Scientist: The target is a BTB domain-containing protein from Sclerotiniaceae.

Target sequence: MSLSDSFNLGKSLGHELVTIVVGKEKRKFAVHKQLICESVAYFRGAFSAGGFKESQECSMNMPEDEPGVFEYFMHWLYRGTVPEAKALEDFDQLLGVYIFAEKLCVNDLANKAIDAIQAITKSGKFHQVPDCKVHADNIWKNTSPTSPLRKWCIHELVYNSWDIEASLEKKKKKAFLLDMAELITLWELFKDHRDLYVSFFAQVQKHSADDLPDCPFQEENWDDCYFHRHSEGEVCHLKTAEIRKKDEDSEDEVEG

Starting minibinder: MFRVKSAREDGYAFAFIYRRKGDDWQLIGMPPKEDEEEAAEIAAELNNLDEDELEELREELRKL

Predicted structure:
Amino acid sequence: MSLSDSFNLGKSLGHELVTIVVGKEKRKFAVHKQLICESVAYFRGAFSAGGFKESQECSMNMPEDEPGVFEYFMHWLYRGTVPEAKALEDFDQLLGVYIFAEKLCVNDLANKAIDAIQAITKSGKFHQVPDCKVHADNIWKNTSPTSPLRKWCIHELVYNSWDIEASLEKKKKKAFLLDMAELITLWELFKDHRDLYVSFFAQVQKHSADDLPDCPFQEENWDDCYFHRHSEGEVCHLKTAEIRKKDEDSEDEVEG
Amino acid sequence: MFRVKSAREDGYAFAFIYRRKGDDWQLIGMPPKEDEEEAAEIAAELNNLDEDELEELREELRKL
Repeated sequence: MSLSDSFNLGKSLGHELVTIVVGKEKRKFAVHKQLICESVAYFRGAFSAGGFKESQECSMNMPEDEPGVFEYFMHWLYRGTVPEAKALEDFDQLLGVYIFAEKLCVNDLANKAIDAIQAITKSGKFHQVPDCKVHADNIWKNTSPTSPLRKWCIHELVYNSWDIEASLEKKKKKAFLLDMAELITLWELFKDHRDLYVSFFAQVQKHSADDLPDCPFQEENWDDCYFHRHSEGEVCHLKTAEIRKKDEDSEDEVEG
Repeated sequence: MFRVKSAREDGYAFAFIYRRKGDDWQLIGMPPKEDEEEAAEIAAELNNLDEDELEELREELRKL
């Protein structure tokens, strides 16, 4: 939740609404002005007094953004969560949510979006893994060089490209062998994004037959905040959730 | 010191470029055949290869 847990959400809304018009479809979203402005500096700037058209008309156009992504933003704004992915198709939307969150400089939304991405295999689609080769160009064009999403993407690309069989002589755990179309796609990414090329091979060089790459969709392989961005002193939402679960377990023990 | 391995399918050919690091071989590039010269130059830049090392890599690529 982007607001402090100590705030009463009902009191944080105020009585004014603004309209956000999203996408080429011009889909309209009504949202409480106080909530969006207190939660996101980007909108606070847009709706502030000071001569901007948006502040005078209580509306804002976002024609280059996707309404589906904005639905996730609205859910996060009011509920403090990102919905769990239920299918592989949700991956594209979650990537869009991450990119939107980074554009708005909202770490909490970005971190929760990547948590949802990492949880995709929990939806019962265990053997299905998204293929980042088709998304990497969009990621690089729309994120900063230090973005955790780029870091996550590099790990997925390396994992997906790794030839496990060539690393394991007689026993197979998992074999990945890129077909020619995939190799061509990956090479075009390297030509378009030199830093992607560097990061990919730097990551490949960390692995060996005795130290295979880990799957970025299996959260148990990674520290909780490995793919997160946090400011100094920021408390991660996963730590808050852990504390709440710990309190619930203690109450159950007392009652039993 | 470099080694190059090729992979071929459906009229496409890719080269996998390895550089010797101690007792290990590290993958530093995997261009398609038609882009080997560009890939060699990119690999040289990213791995800080001098002109002698770059020419050594080019010679290995020509052996394919």

Colleague: All structures and outcomes here are computed predictions, with no binding measurements behind them.

Scientist: What does Glu45Ala/Leu46Arg do in the binder's first helix?

Colleague: It scores below the starting design. Glu45 and Leu46 only graze the target's Arg194 and Val198, respectively, yet the variant has no reliable pose. Such faint contacts don't explain the loss. Throughout, residues numbered above 64 are the target's.

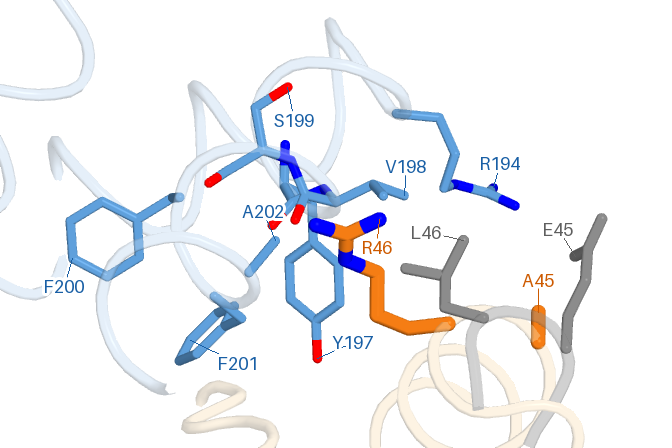
Leu46Arg and Glu45Ala near Arg194 and Val198, with old side chains gray, new ones orange and target residues blue. Each close-up shows one of several predicted models, with close polar atoms joined by dashes; a bond that most other predictions lack is treated as absent in the text.

Scientist: And Arg8Phe/Gln26His/Leu27Tyr, in the first and third strands?

Colleague: This also scores below the start. Originally Arg8 brushes the target's Met180, Gln26 rests on Gln205, and Leu27 on Phe201. Larger rings may fit poorly here, but the variant's placement is uncertain.

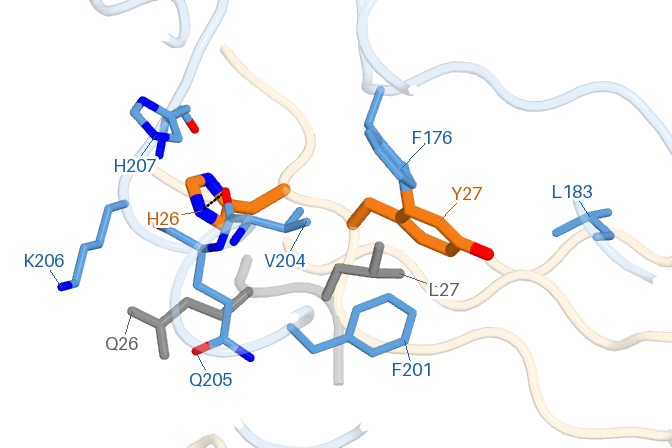
Leu27Tyr and Gln26His beside the target's Phe201 and Gln205.

Scientist: What about Pro32Val/Ala40Val, in the loop after the third strand and the first helix?

Colleague: It scores far above the start and becomes the running best. Val32 lies against the target's Trp187, as proline did, while position 40 makes no lasting contact either way. The binder shifts: Lys5 forms a salt bridge with Glu165, and Met30 trades Leu186 for Trp187 and gains a backbone hydrogen bond to Tyr197. Removing proline's rigid ring may let the loop settle differently, though two mutations change together.

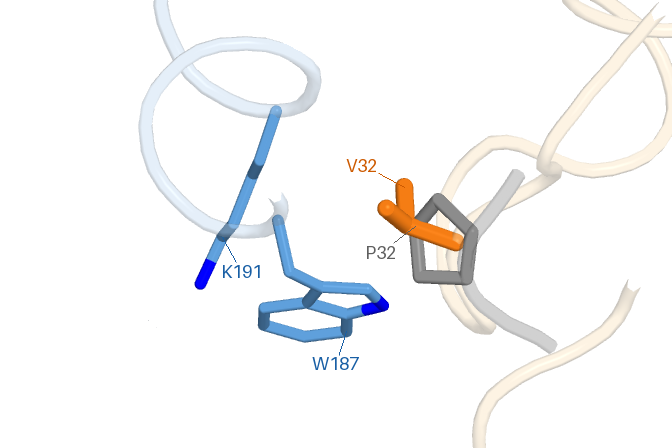
Pro32Val near the target's Trp187 and Lys191.

Scientist: How does Lys33Glu fare, next along that loop?

Colleague: It scores above the running best and is carried forward. Lys33 hardly reaches the target's Trp187, whereas Glu33 packs against it and forms a salt bridge with Lys191. Reversing the charge probably turns repulsion into attraction.

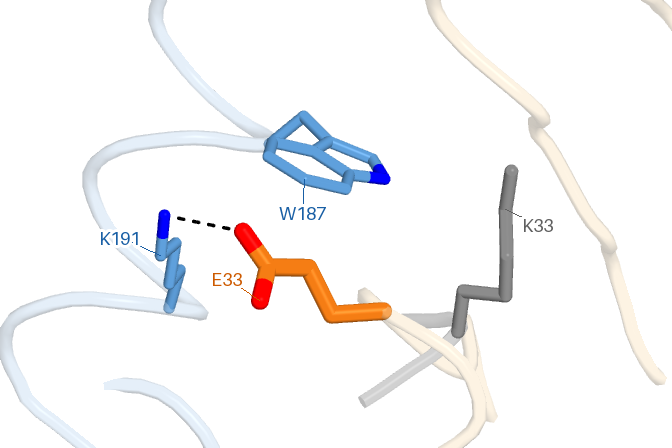
Lys33Glu with the target's Trp187 and Lys191.

Scientist: What happens with Val32Pro alone?

Colleague: The variant scores far below the running best. Valine touches both Trp187 and Lys191 on the target; proline keeps only Trp187, and a new contact between Ile42 and Arg194 doesn't compensate. This isolates valine's value, which may lie in its packing or its freer backbone.

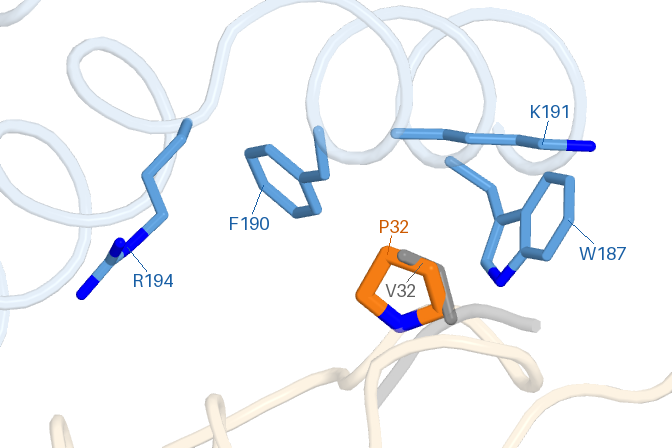
Val32Pro beside the target's Trp187 and Lys191.

Scientist: And Glu9Lys/Val32Pro/Glu33Met?

Colleague: That scores far below the running best too. Position 9, in the first strand, stays against the target's Met180. However, Pro32 again loses Lys191, and neutral Met33 gives up both the salt bridge and Trp187. Tyr12 and Gln26 also lose hydrogen bonds. Proline alone is costly, so the other mutations are hard to judge.

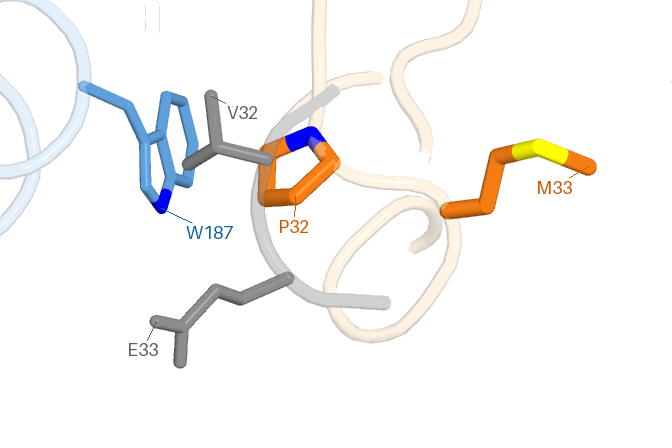
Val32Pro and Glu33Met near the target's Trp187.

Scientist: What of Tyr18Asn in the second strand, with Ala39Val/Leu46Phe in the first helix?

Colleague: Together they score far below the running best. Leu46 now sits on the target's Phe201 and Ala202, its backbone hydrogen-bonded to Gln205; Phe46 merely skims Arg194 and Tyr197 in a shifted pose. Position 39 loses a faint Tyr197 contact, and neither residue at 18 holds the target. The bulky ring may dislodge the helix, or losing Tyr18 may unsettle the fold.

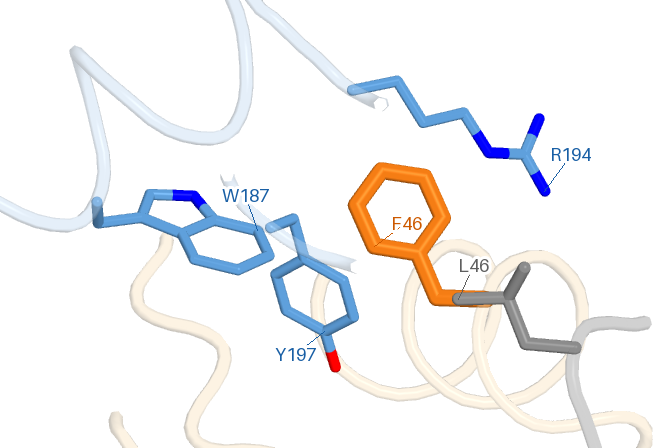
Leu46Phe with the target's Arg194 and Tyr197.

Scientist: How about Glu9Lys/Tyr12Lys/Glu38Gly, across the first two strands and first helix?

Colleague: Scoring above the running best, it takes over. Tyr12 packs against the target's Ile184, Trp187 and Glu188, hydrogen-bonding to the last; Lys12 replaces all that with a salt bridge to Glu188. As the pose shifts, position 9 moves from Met180 to Ile184, and Phe16 picks up Met180. Gly38 gives up a salt bridge with Arg194. Positive charge near Glu188 plausibly helps, but no mutation can be credited separately.

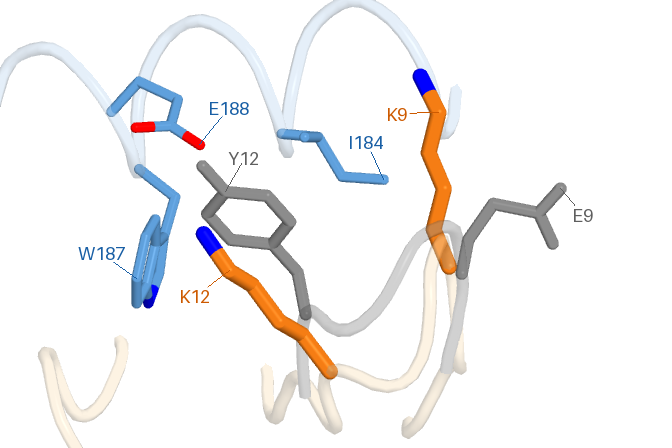
Tyr12Lys and Glu9Lys near the target's Ile184, Trp187 and Glu188.

Scientist: What comes of Phe14Ile/Asp24Ile, in the second and third strands?

Colleague: The pair scores far below the running best. Phe14 covers the target's Ile184 and Trp187, while the smaller isoleucine reaches only Trp187. Asp24 hydrogen-bonds to the backbone of Phe176; Ile24 has no polar side chain to do so and leans on Lys173 instead. Either loss could matter.

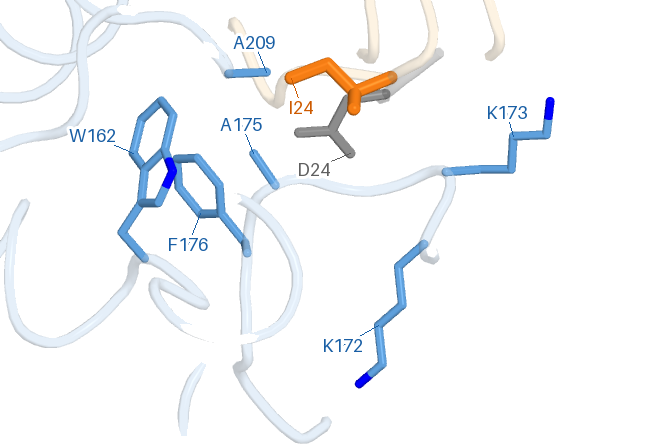
Asp24Ile near the target's Lys173 and Phe176.

Scientist: And Gln26Arg, further along the third strand?

Colleague: It scores about level with the running best, which stays. Gln26 nestles against the target's Trp162, Phe176 and Val204, hydrogen-bonding to the backbone at Val204 and His207. Arg26 bonds to the Lys206 backbone instead, while Met30 gains Phe201 and Asn47 bonds to Gln205. These gains may offset the lost contacts.

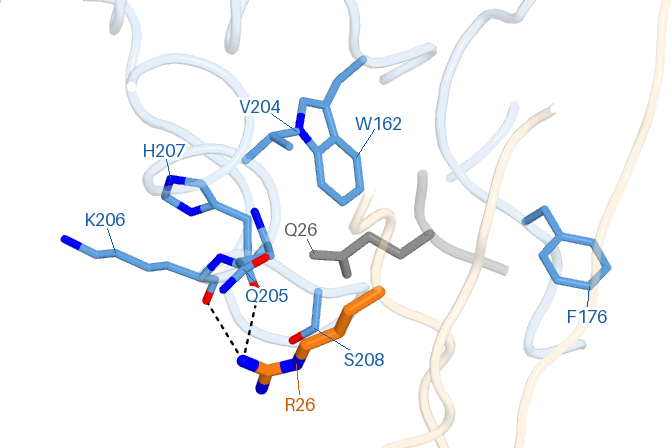
Gln26Arg among the target's Trp162, Phe176, Val204, Lys206 and His207.

Scientist: Does Asn47Gln, in the first helix, change anything?

Colleague: It scores below the running best. Both amides only brush the target's Gln205, so local contacts offer no explanation. Glu33 does lose its contact with Trp187, but the connection is unclear.

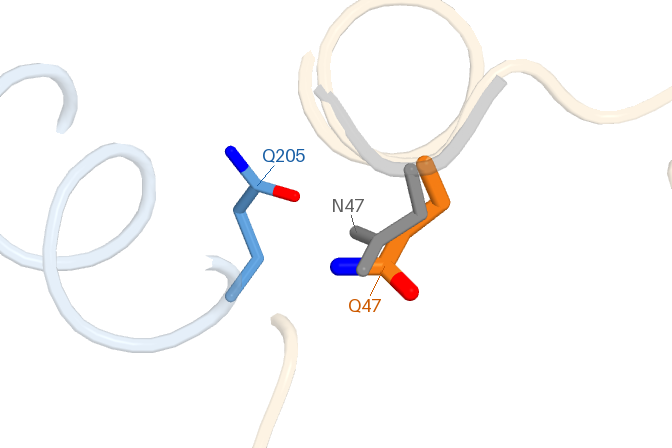
Asn47Gln beside the target's Gln205.

Scientist: Where does Leu27Tyr/Ile28Thr/Glu33Asp land?

Colleague: It scores far below the running best, without a dependable pose. In the running best, Leu27 lies against the target's Phe176 and Phe201, Ile28 grazes Phe201, and Glu33 rests on Trp187 and Lys191. Tyrosine may be too large or polar for that aromatic patch, and aspartate too short for its site.

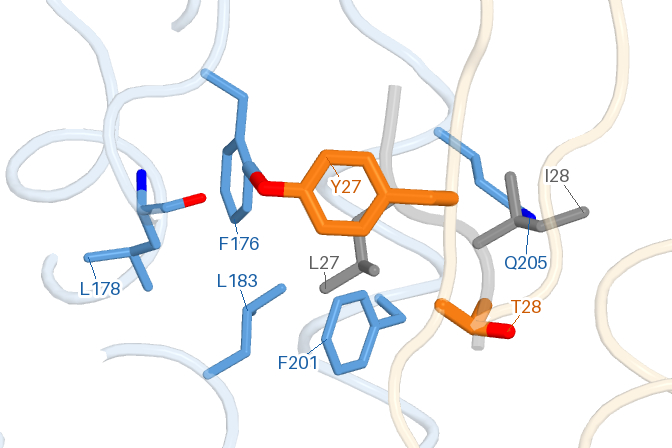
Leu27Tyr and Ile28Thr near the target's Phe176 and Phe201.

Scientist: What about Phe14Val/Gly29Ile/Met30Trp?

Colleague: This variant scores far below the running best and cannot be placed with confidence. Valine shrinks the side chain covering the target's Ile184 and Trp187. Isoleucine adds bulk where Gly29, ending the third strand, skims Tyr197 and Phe201. Tryptophan replaces a flexible methionine fitted against Trp187 and Phe190. Any of these could spoil the fit.

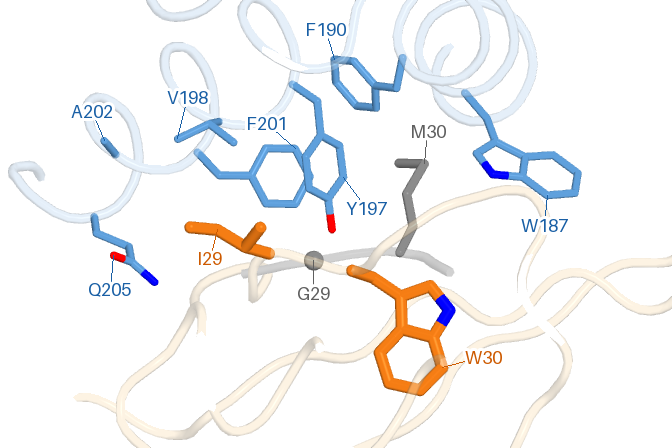
Met30Trp and Gly29Ile among the target's Trp187, Phe190, Tyr197 and Phe201.

Scientist: And Gln26Tyr/Glu33Phe/Leu46Ser?

Colleague: Again the variant scores far below the running best, with its pose unresolved. It removes the amide that bonds to the target's backbone, the negative charge near Lys191, and the leucine covering Phe201 and Ala202. Their individual costs can't be separated.

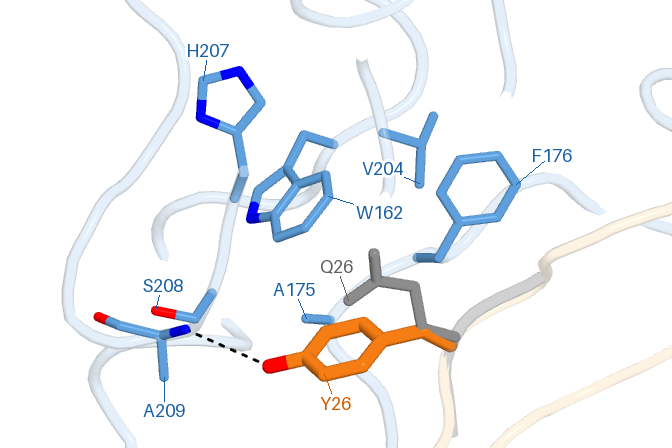
Gln26Tyr near the target's Trp162, Phe176, Val204 and His207.

Scientist: How do those positions take Gln26Ile/Glu33Ser/Leu46Arg?

Colleague: That combination scores far below the running best, and no trustworthy pose emerges. Isoleucine's side chain cannot make glutamine's hydrogen bonds, serine is short and uncharged, and arginine brings charge to the target's nonpolar Phe201 and Ala202. Each is a plausible mismatch.

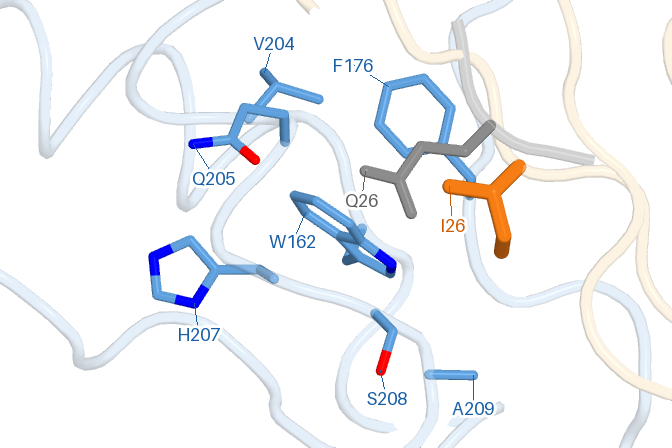
Gln26Ile beside the target's Phe176, Val204 and His207.

Scientist: What does Gly29Leu do by itself?

Colleague: It scores far below the running best, leaving the binding pose in doubt. Glycine makes only glancing contact with the target's Tyr197 and Phe201, yet replacing it is enough. There may be no room for leucine, or the backbone may need glycine's flexibility.

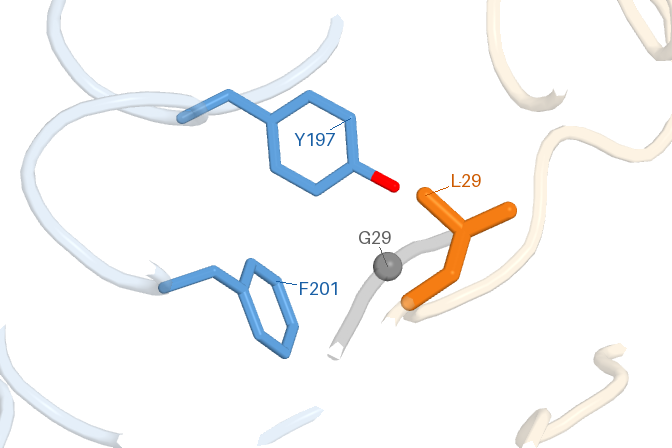
Gly29Leu next to the target's Tyr197 and Phe201.

Scientist: And Met30Gln/Val32Ala, in the loop?

Colleague: It scores below the running best. Gln30 keeps the target's Phe190 and the backbone hydrogen bond to Tyr197, but loses Trp187. Ala32 retains Trp187 while losing Lys191 and Tyr197, and Glu33 slips off Trp187 as well. A more polar residue and a smaller one probably cover this patch less well.

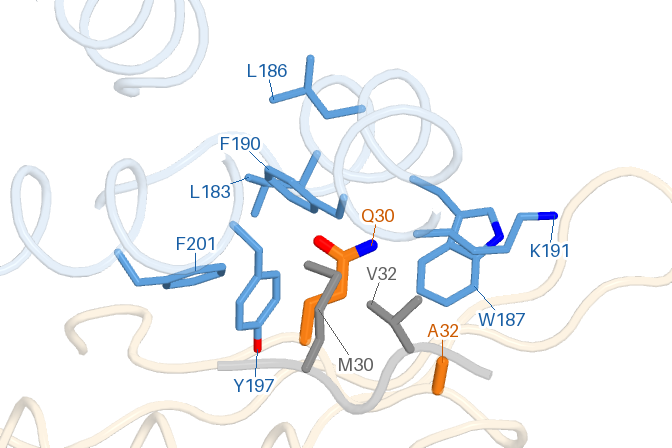
Met30Gln and Val32Ala around the target's Trp187, Phe190, Lys191 and Tyr197.

Scientist: Which design is best overall?

Colleague: The one carrying Glu9Lys/Tyr12Lys/Pro32Val/Lys33Glu/Glu38Gly/Ala40Val. It scores far above the start, and its interface is predicted with confidence.

Final sequence: MFRVKSARKDGKAFAFIYRRKGDDWQLIGMPVEEDEEGAVEIAAELNNLDEDELEELREELRKL

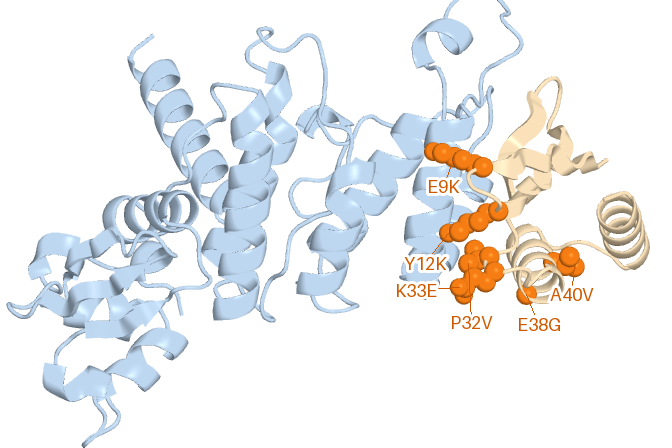
The whole final complex, with the target pale blue, the binder pale orange and side chains that differ from the start as orange spheres.

Scientist: So what does this target want from a binder?

Colleague: The predictions favor nonpolar side chains fitted around the target's Trp187 and Phe201. The binder's Phe14, Met30 and Val32 surround Trp187, Phe16 covers Met180 and Leu183, Ile42 meets Tyr197, and Leu27 and Leu46 share Phe201.

They also favor complementary charges beside that patch, with Glu33 near the target's Lys191 and, less certainly, Lys12 at Glu188. Polar side chains at binder positions 24 and 26 reach the target's backbone, with glutamine and arginine doing about equally well at 26.

The clearest things to avoid, each shown by a single mutation, are proline at binder position 32, leucine in place of Gly29, lysine at 33 and glutamine at 47. Shrinking Phe14 or replacing Leu27 or Leu46 also looks unfavorable, though that evidence comes only from combined mutations.